Nanobody designs against a Paracoccaceae N-acetylmuramoyl-L-alanine amidase

The surface covered by the nanobody was made mainly of loops on the target, an N-acetylmuramoyl-L-alanine amidase from Paracoccaceae. All structures and outcomes here were computed, and none came from an assay.

Target sequence: MIAFPSPNFSDRRGGALPSLIVIHYTAMASSAEARARLCAPEHEVSAHWLVSEAGQAEALVPEALRAWHAGAGAWAGITDVNSHSIGIELANTGSQPFPEPQMAALEDLLRGIMARWQIAPQGVIGHSDMAPLR

Starting nanobody: QVQLQESGGGLVQAGGSLRLSCAASGSISPIYIFDWDRQAPGKQRELVATINLNGVAKYADSVKGRFTISRDNAKNTVYLQMNSLKPEDTAVYYCNAVTVDEGQRATKYWGQGTQVTVSS

Computed backbone of the complex, before any changes:
């Protein structure tokens, strides 16, 4: 696990604490390209974690703070998903299987996050599980 | 424990300017975020502006283009430059600071507030 700080973060709104983990894939050619985008201030996007194809977990935004990963989605009546969640990006083009080392690293990362924030398995969702707010 | 001391409030005529300051002391951790909130009589508290450790700032629509938030990390101080003030900007303005410890826990500290009154 290594740190690669992103400048793209804010305070969680309304005193919210993480109660969800949202898993995304980057749809980009490499973890290095994804890291560059998630850490560039002009793109105004980020995640708390990026997991490389080789299973390296990179810490981008402190978990206590709001990362910008979920857009205007909603889940279970929660409309500011960013404030209520931890965002994890898996480096993958979207047309390839997820490598075994990446999935092993994701599993370890999820156990840690779930224990830190008391998040049940039902709180682990994919990006497609969120309803768009438009 | 972080203490926040606001200054710069007062009475000003519509169209005028004020600069608020908020100095943070007692912090052993970086202050990741400074916010300015305000609360007018009979209204709910609202976020006015926020700035993070890296200087990324965001504003409420009602003040965009008129207010500028800035920070001096060496002094642990945040500023709010308020230009083109309107009577509806009259409120108590509160400074907030957010720290994050090694355990990934955020702590939010609040100032006592400073009154801004804009006369017509």
């Amino acid at each position: 696990m290594i740190a690669f700080p992103s400048p793209n973060f804010s305070d969680r709104r309304g005193g919210a604490l993480p109660s969800l983990i949202v898993i995304h894939y980057t749809a980009m050619a490499s973890s290095a390209e994804a890291r560059a985008r998630l850490c560039a201030p002009e793109h105004e996007v980020s995640a708390h974690w990026l997991v490389s194809e080789a299973g390296q977990a990179e810490a981008l935004v402190p978990e206590a703070l709001r990362a910008w990963h979920a857009g205007a989605g909603a889940w279970a009546g929660i409309t500011d998903v960013n404030s209520h969640s931890i965002g994890i990006e898996l480096a993958n083009t979207g047309s390839q299987p997820f490598p075994e080392p990446q999935m092993a690293a994701l599993e370890d990362l999820l156990r840690g996050i779930m224990a830190r924030w008391q998040i049940a398995p039902q709180g682990v969702i994919g990006h497609s599980d969120m309803a768009p707010l438009r | 424990q972080v203490q926040l001391q606001e200054s710069g409030g007062g009475l000003v005529q519509a169209g005028g300017s004020l600069r608020l300051s908020c100095a943070a002391s007692g912090s052993i951790s970086p202050i990741y975020i400074f916010d300015w909130d305000r609360q007018a009589p009979g209204k709910q508290r609202e976020l006015v502006a926020t700035i993070n450790l890296n200087g990324v700032a965001k504003y409420a629509d009602s003040v965009k283009g008129r207010f500028t938030i800035s920070r001096d990390n060496a002094k642990n101080t945040v500023y709010l430059q308020m230009n083109s003030l309107k009577p509806e900007d009259t409120a108590v303005y509160y400074c907030n600071a957010v720290t994050v410890d090694e355990g990934q826990r955020a702590t939010k500290y609040w100032g006592q507030g400073t009154q801004v009154t804009v006369s017509s």

Numbering runs sequentially along each chain and follows no antibody scheme. In the starting model, binder Y32 and I33 in CDR1 both lay against target F9 and L65. In CDR2, binder N52 hydrogen-bonded to the backbone of target P7 and F9. In CDR3, binder V100 rested on target L65, Q104 hydrogen-bonded to the backbone of target E63, and K108 formed a salt bridge with target D11. Every mutation was in the binder and was made on the parent sequence, meaning the best design up to that point.

Design 1. K58→F in CDR2 was flagged as probably indistinguishable from the parent sequence in predicted binding. The lysine had lain against target W68, while the phenylalanine lay against target W75. Trading one tryptophan contact for another apparently brought no net benefit, and K58 was kept.

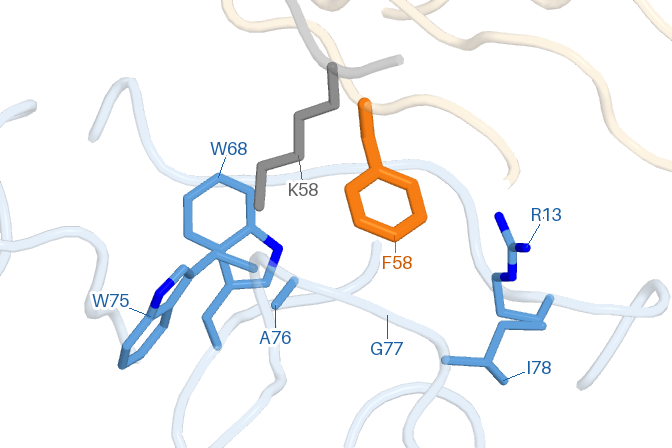
K58→F near target W68 and W75, with the old side chain in gray, the new one in orange and target residues in blue. Only one of the repeated predictions is pictured each time, with dashes for its possible hydrogen bonds; a bond that most other predictions lack is treated as absent in the text.

Design 2. Compared with the parent sequence, the binder carrying V98→E in CDR3 showed a large loss of predicted affinity. The valine had only grazed target D11 and L65, and the variant could not be placed reliably on the target. A carboxylate between an aspartate and a leucine would plausibly meet both charge repulsion and poor solvation. The mutation was dropped.

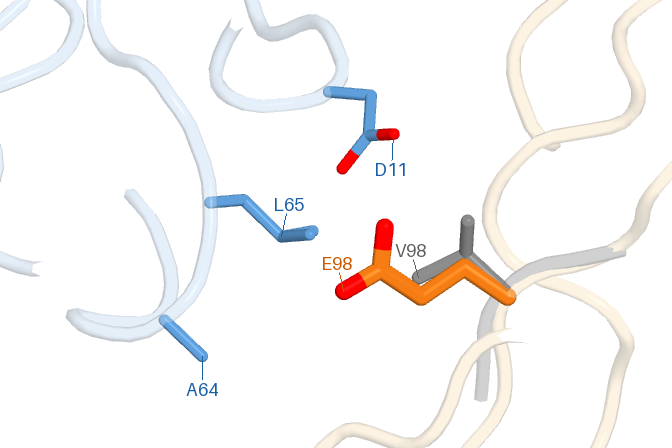
V98→E laid onto the parent pose, with target D11, A64 and L65.

Design 3. Grafting L53→P onto the parent sequence greatly loosened its predicted grip. This CDR2 leucine had made only marginal contact with target F9, and no dependable complex emerged with proline. Because proline restricts the backbone and lacks an amide hydrogen, it may have distorted the loop beside the hydrogen-bonding binder N52. It was not kept.

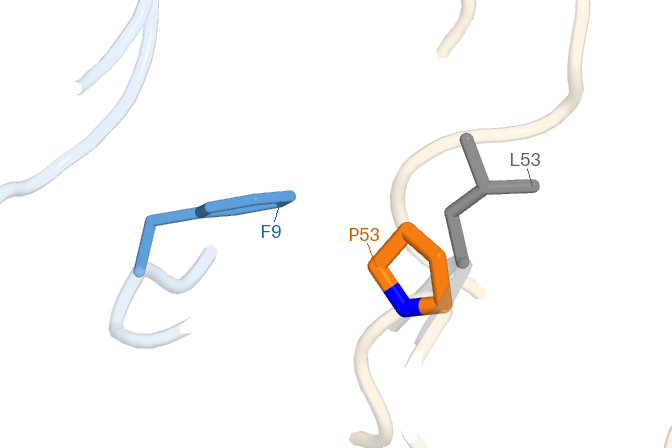
L53→P beside target F9.

Design 4. Variant V56→D, modelled against the target, gave a large loss in affinity. The CDR2 valine had brushed target P7 and W68, and the variant's placement was uncertain. Those largely nonpolar rings would offer little compensation for stripping water from an aspartate, which may explain the result. V56 stayed.

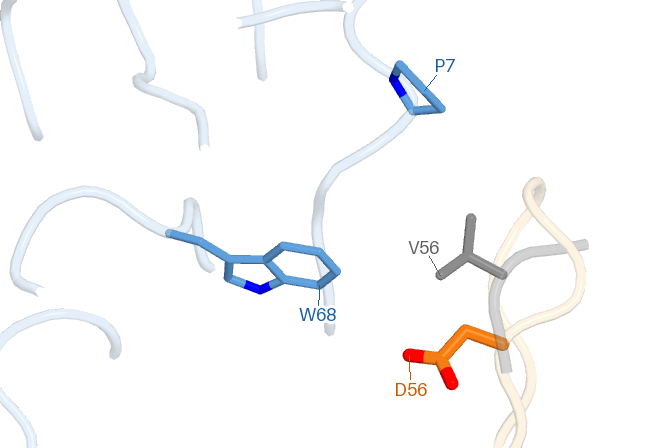
V56→D with target P7 and W68.

Design 5. The CDR3 pair R105→Y and A106→L was flagged as probably binding far more loosely than the parent sequence. Both original residues had sat at the edge of contact with target A64, and the variant had no reliable binding mode. Such light contacts did not explain the loss, nor could this design separate the two mutations. Neither was carried forward.

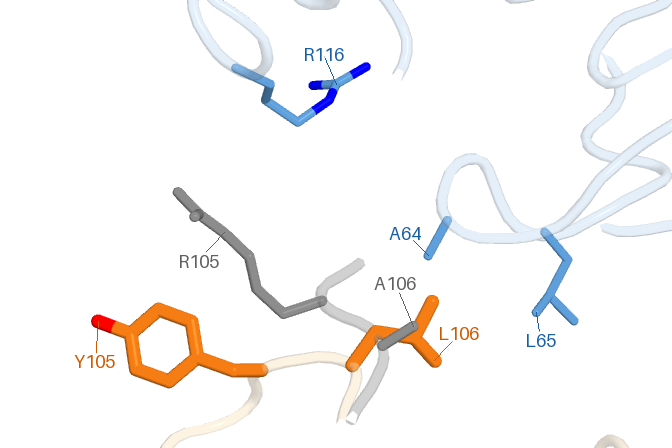
R105→Y and A106→L laid onto the parent pose, with target A64, L65 and R116.

Design 6. Relative to the parent sequence, the binder carrying N52→R in CDR2 and V100→W in CDR3 showed a steep drop in predicted affinity. N52 had supplied hydrogen bonds to the backbone of target P7 and F9, and V100 had rested on target L65. No trustworthy pose was found for the variant. Either larger side chain could have disrupted a close fit, and both were discarded.

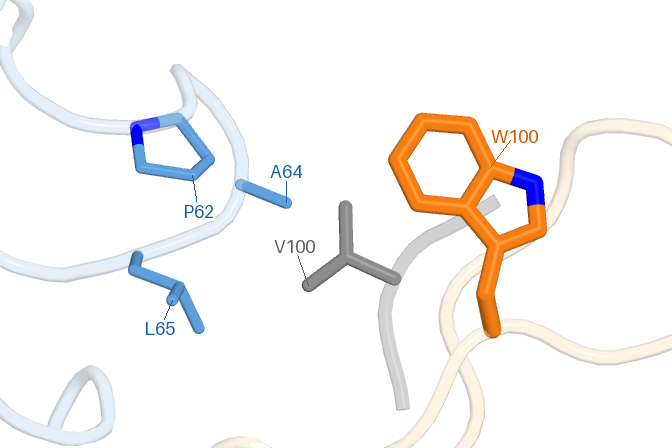
V100→W laid onto the parent pose, with target P62, A64 and L65.

Design 7. Introducing I33→R into the parent sequence severely weakened its modelled hold. This CDR1 isoleucine had nestled among target F9, S10, D11 and L65, whereas the variant could not be positioned with confidence. Arginine might have paired with D11 in principle, but a long, charged side chain probably fitted poorly where a compact hydrophobic one had been. I33 was retained.

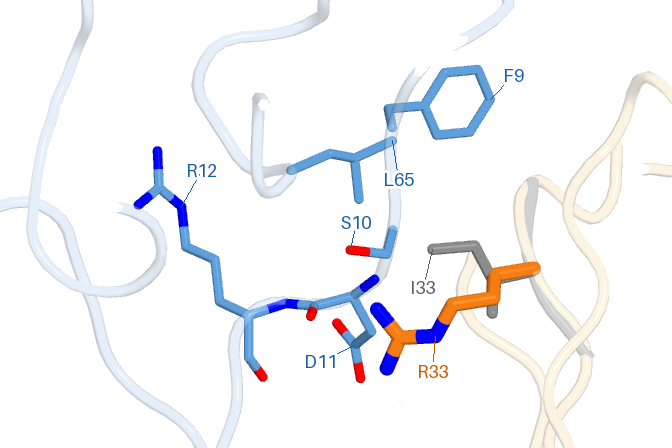
I33→R laid onto the parent pose, with target F9, S10, D11, R12 and L65.

Design 8. The variant combining I33→L in CDR1 with V56→G in CDR2 gave a large computed loss in affinity. It yielded no convincing complex. Leucine kept the hydrophobicity of I33 but branched differently, which may have spoiled the fit against target F9 and L65. Glycine removed the side chain near target P7 and W68 and may have made CDR2 more flexible. Either could have been responsible, and the pair was dropped.

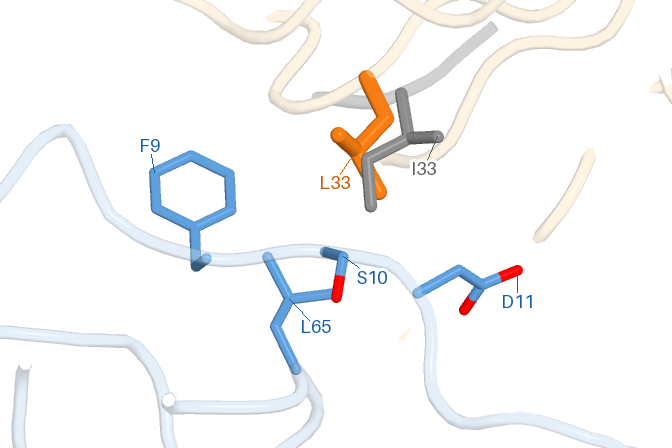
I33→L with target F9, S10, D11 and L65.

Design 9. N52→T was flagged as probably a plainly looser binder than the parent sequence. Threonine still lay against target F9, but the hydrogen bonds to the backbone of target P7 and F9 were gone. Its shorter side chain and single hydroxyl apparently could not replace the asparagine amide, which can both donate and accept hydrogen bonds. N52 stayed.

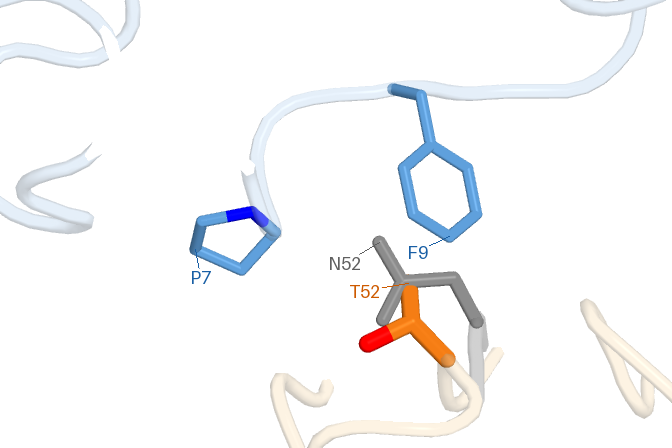
N52→T with target P7 and F9.

Design 10. Against the parent sequence, the binder carrying N52→F showed a large loss of predicted affinity. No reliable pose was obtained. A phenyl ring could not reproduce the hydrogen bonds to target P7 and F9, and it needed more room. Together with the threonine and the arginine-containing variant, this suggested a need for both the size and the amide of asparagine. The parent was unchanged.

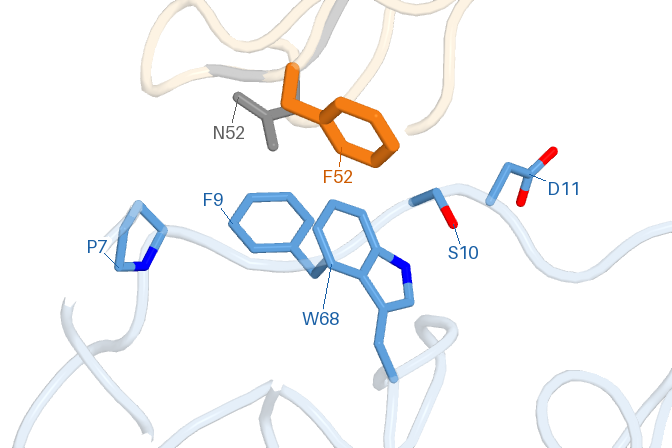
N52→F laid onto the parent pose, with target P7, F9, S10, D11 and W68.

Design 11. Grafting N54→F in CDR2 and A106→M in CDR3 onto the parent sequence plainly improved its predicted grip. N54 had touched only target P7, while F54 lay against both P7 and F9, rings well suited to an aromatic partner. M106 grazed target D11 as well as A64. Elsewhere, binder V100 gained contact with target A64, and binder Q104 gained a hydrogen bond to that residue's backbone. Neither mutation was tested alone, so the credit went to the pair, and this became the parent sequence.

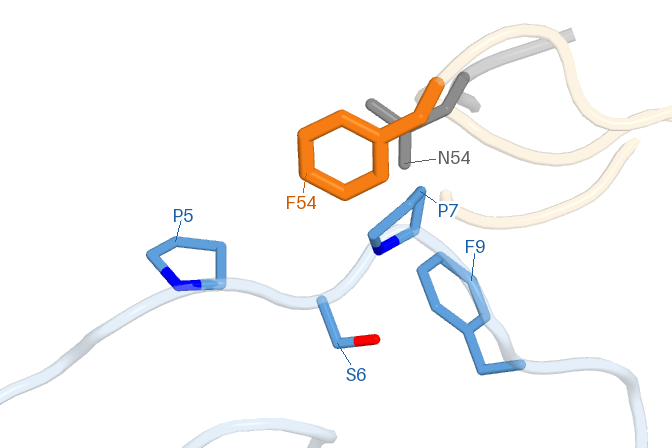
N54→F with target P5, S6, P7 and F9.

Design 12. Variant K108→R in CDR3, modelled against the target, gave a clear gain in affinity. Arginine preserved the salt bridge to target D11, although it also came near the like charge of target R13. Its guanidinium group can engage a carboxylate through paired hydrogen bonds, which may have outweighed that repulsion. R108 was carried forward.

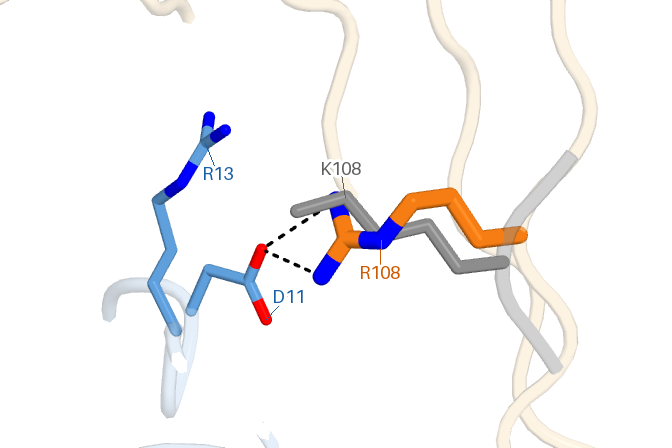
K108→R with target D11 and R13.

Design 13. I28→T in CDR1 was flagged as probably binding about as well as the parent sequence. Neither side chain made lasting contact with the target, so the change in polarity presumably had little to act on. I28 was kept.

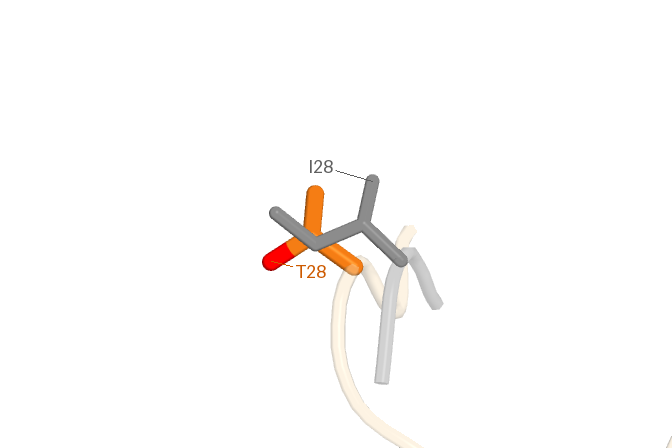
I28→T, with no target residue close enough to be drawn.

Design 14. In comparison with the parent sequence, the binder carrying L53→I showed a clear gain in predicted affinity. Both residues only skimmed target F9, so the contacts did not explain it. Given the loss with proline, this position may act through the shape of CDR2, with a β-branched side chain helping to position binder N52 and F54. I53 joined the parent sequence.

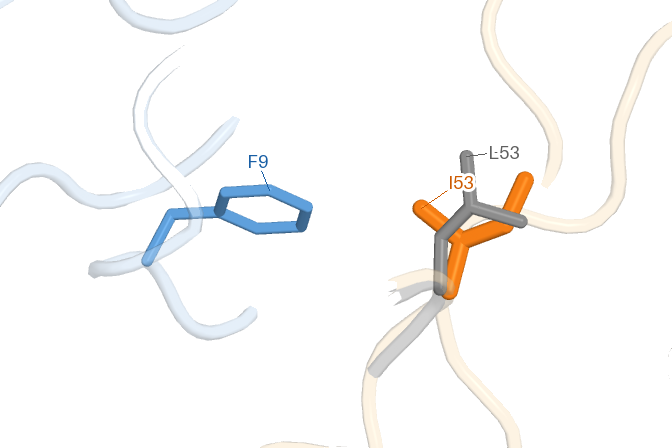
L53→I beside target F9.

Design 15. Adding R105→Y alone to the parent sequence left its predicted grip about the same. In this parent R105 had no persistent target contact, and tyrosine just reached target A64. Binder R108 gained a hydrogen bond to the backbone of target R12, while binder V100 and Q104 lost their contacts with A64, changes that may have cancelled. This hinted that A106→L or the combination had caused the loss in design 5, although the parent had since changed. R105 stayed.

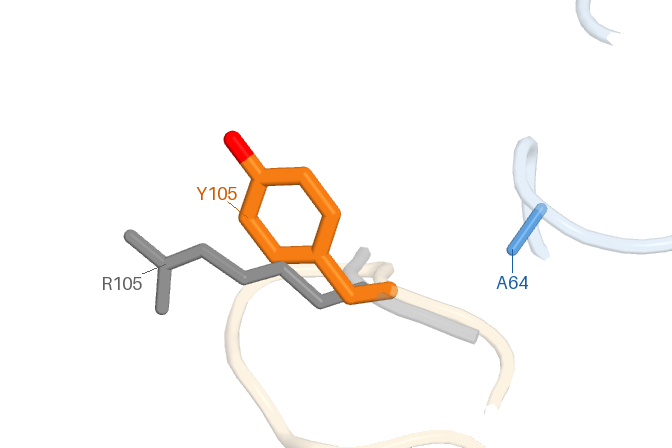
R105→Y beside target A64.

Design 16. The variant with T50→V in CDR2 and V98→D in CDR3 gave a large computed loss in affinity. T50 had lightly touched target D11, and V98 had grazed D11 and L65. The variant had no dependable pose. An acid near D11 echoed design 2, but removing the threonine hydroxyl could also have contributed. Neither mutation was kept.

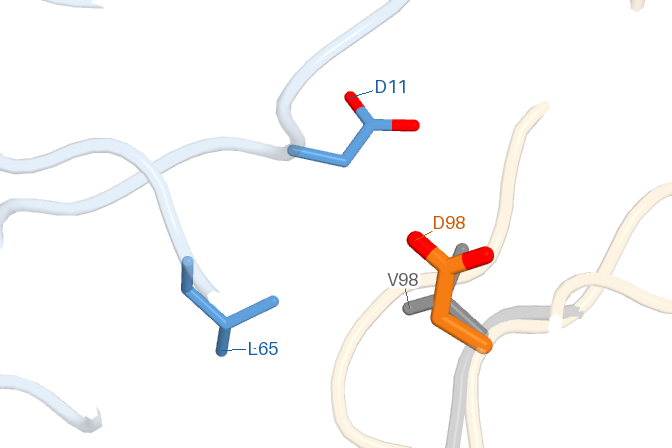
V98→D laid onto the parent pose, with target D11 and L65.

The best sequence overall was design 14, which carried L53→I, N54→F, A106→M and K108→R and was predicted to bind far better than the starting nanobody.

Final nanobody: QVQLQESGGGLVQAGGSLRLSCAASGSISPIYIFDWDRQAPGKQRELVATINIFGVAKYADSVKGRFTISRDNAKNTVYLQMNSLKPEDTAVYYCNAVTVDEGQRMTRYWGQGTQVTVSS

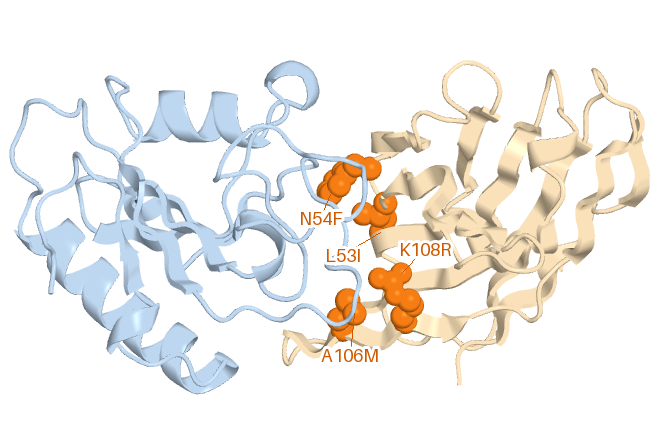
The final complex, with the target in pale blue, the binder in pale orange and the side chains that differ from the start as orange spheres.

The final interface was modelled with confidence and included further contacts from unmutated residues. Binder D35 and D37 formed salt bridges with target R13, binder L47 lay against that same arginine, and binder K58 paired with target E44.

For this target, the predictions favored hydrophobic cover over P7, F9 and L65, supplied by binder Y32, I33, F54, V56 and V100, with F54 supported only in combination with M106. They favored asparagine at binder 52 for hydrogen bonds to the target backbone, and the best model also used Q104 to reach the backbone of target E63 and A64. Arginine was preferred to lysine at binder 108, opposite target D11, and isoleucine to leucine at 53. Binder positions 28, 58 and 105 each tolerated a substitution without benefit. The predictions argued against acids at binder 56 or 98, proline at 53, arginine at 33 and each tested replacement of N52, even though several of these positions had only light contact with the target.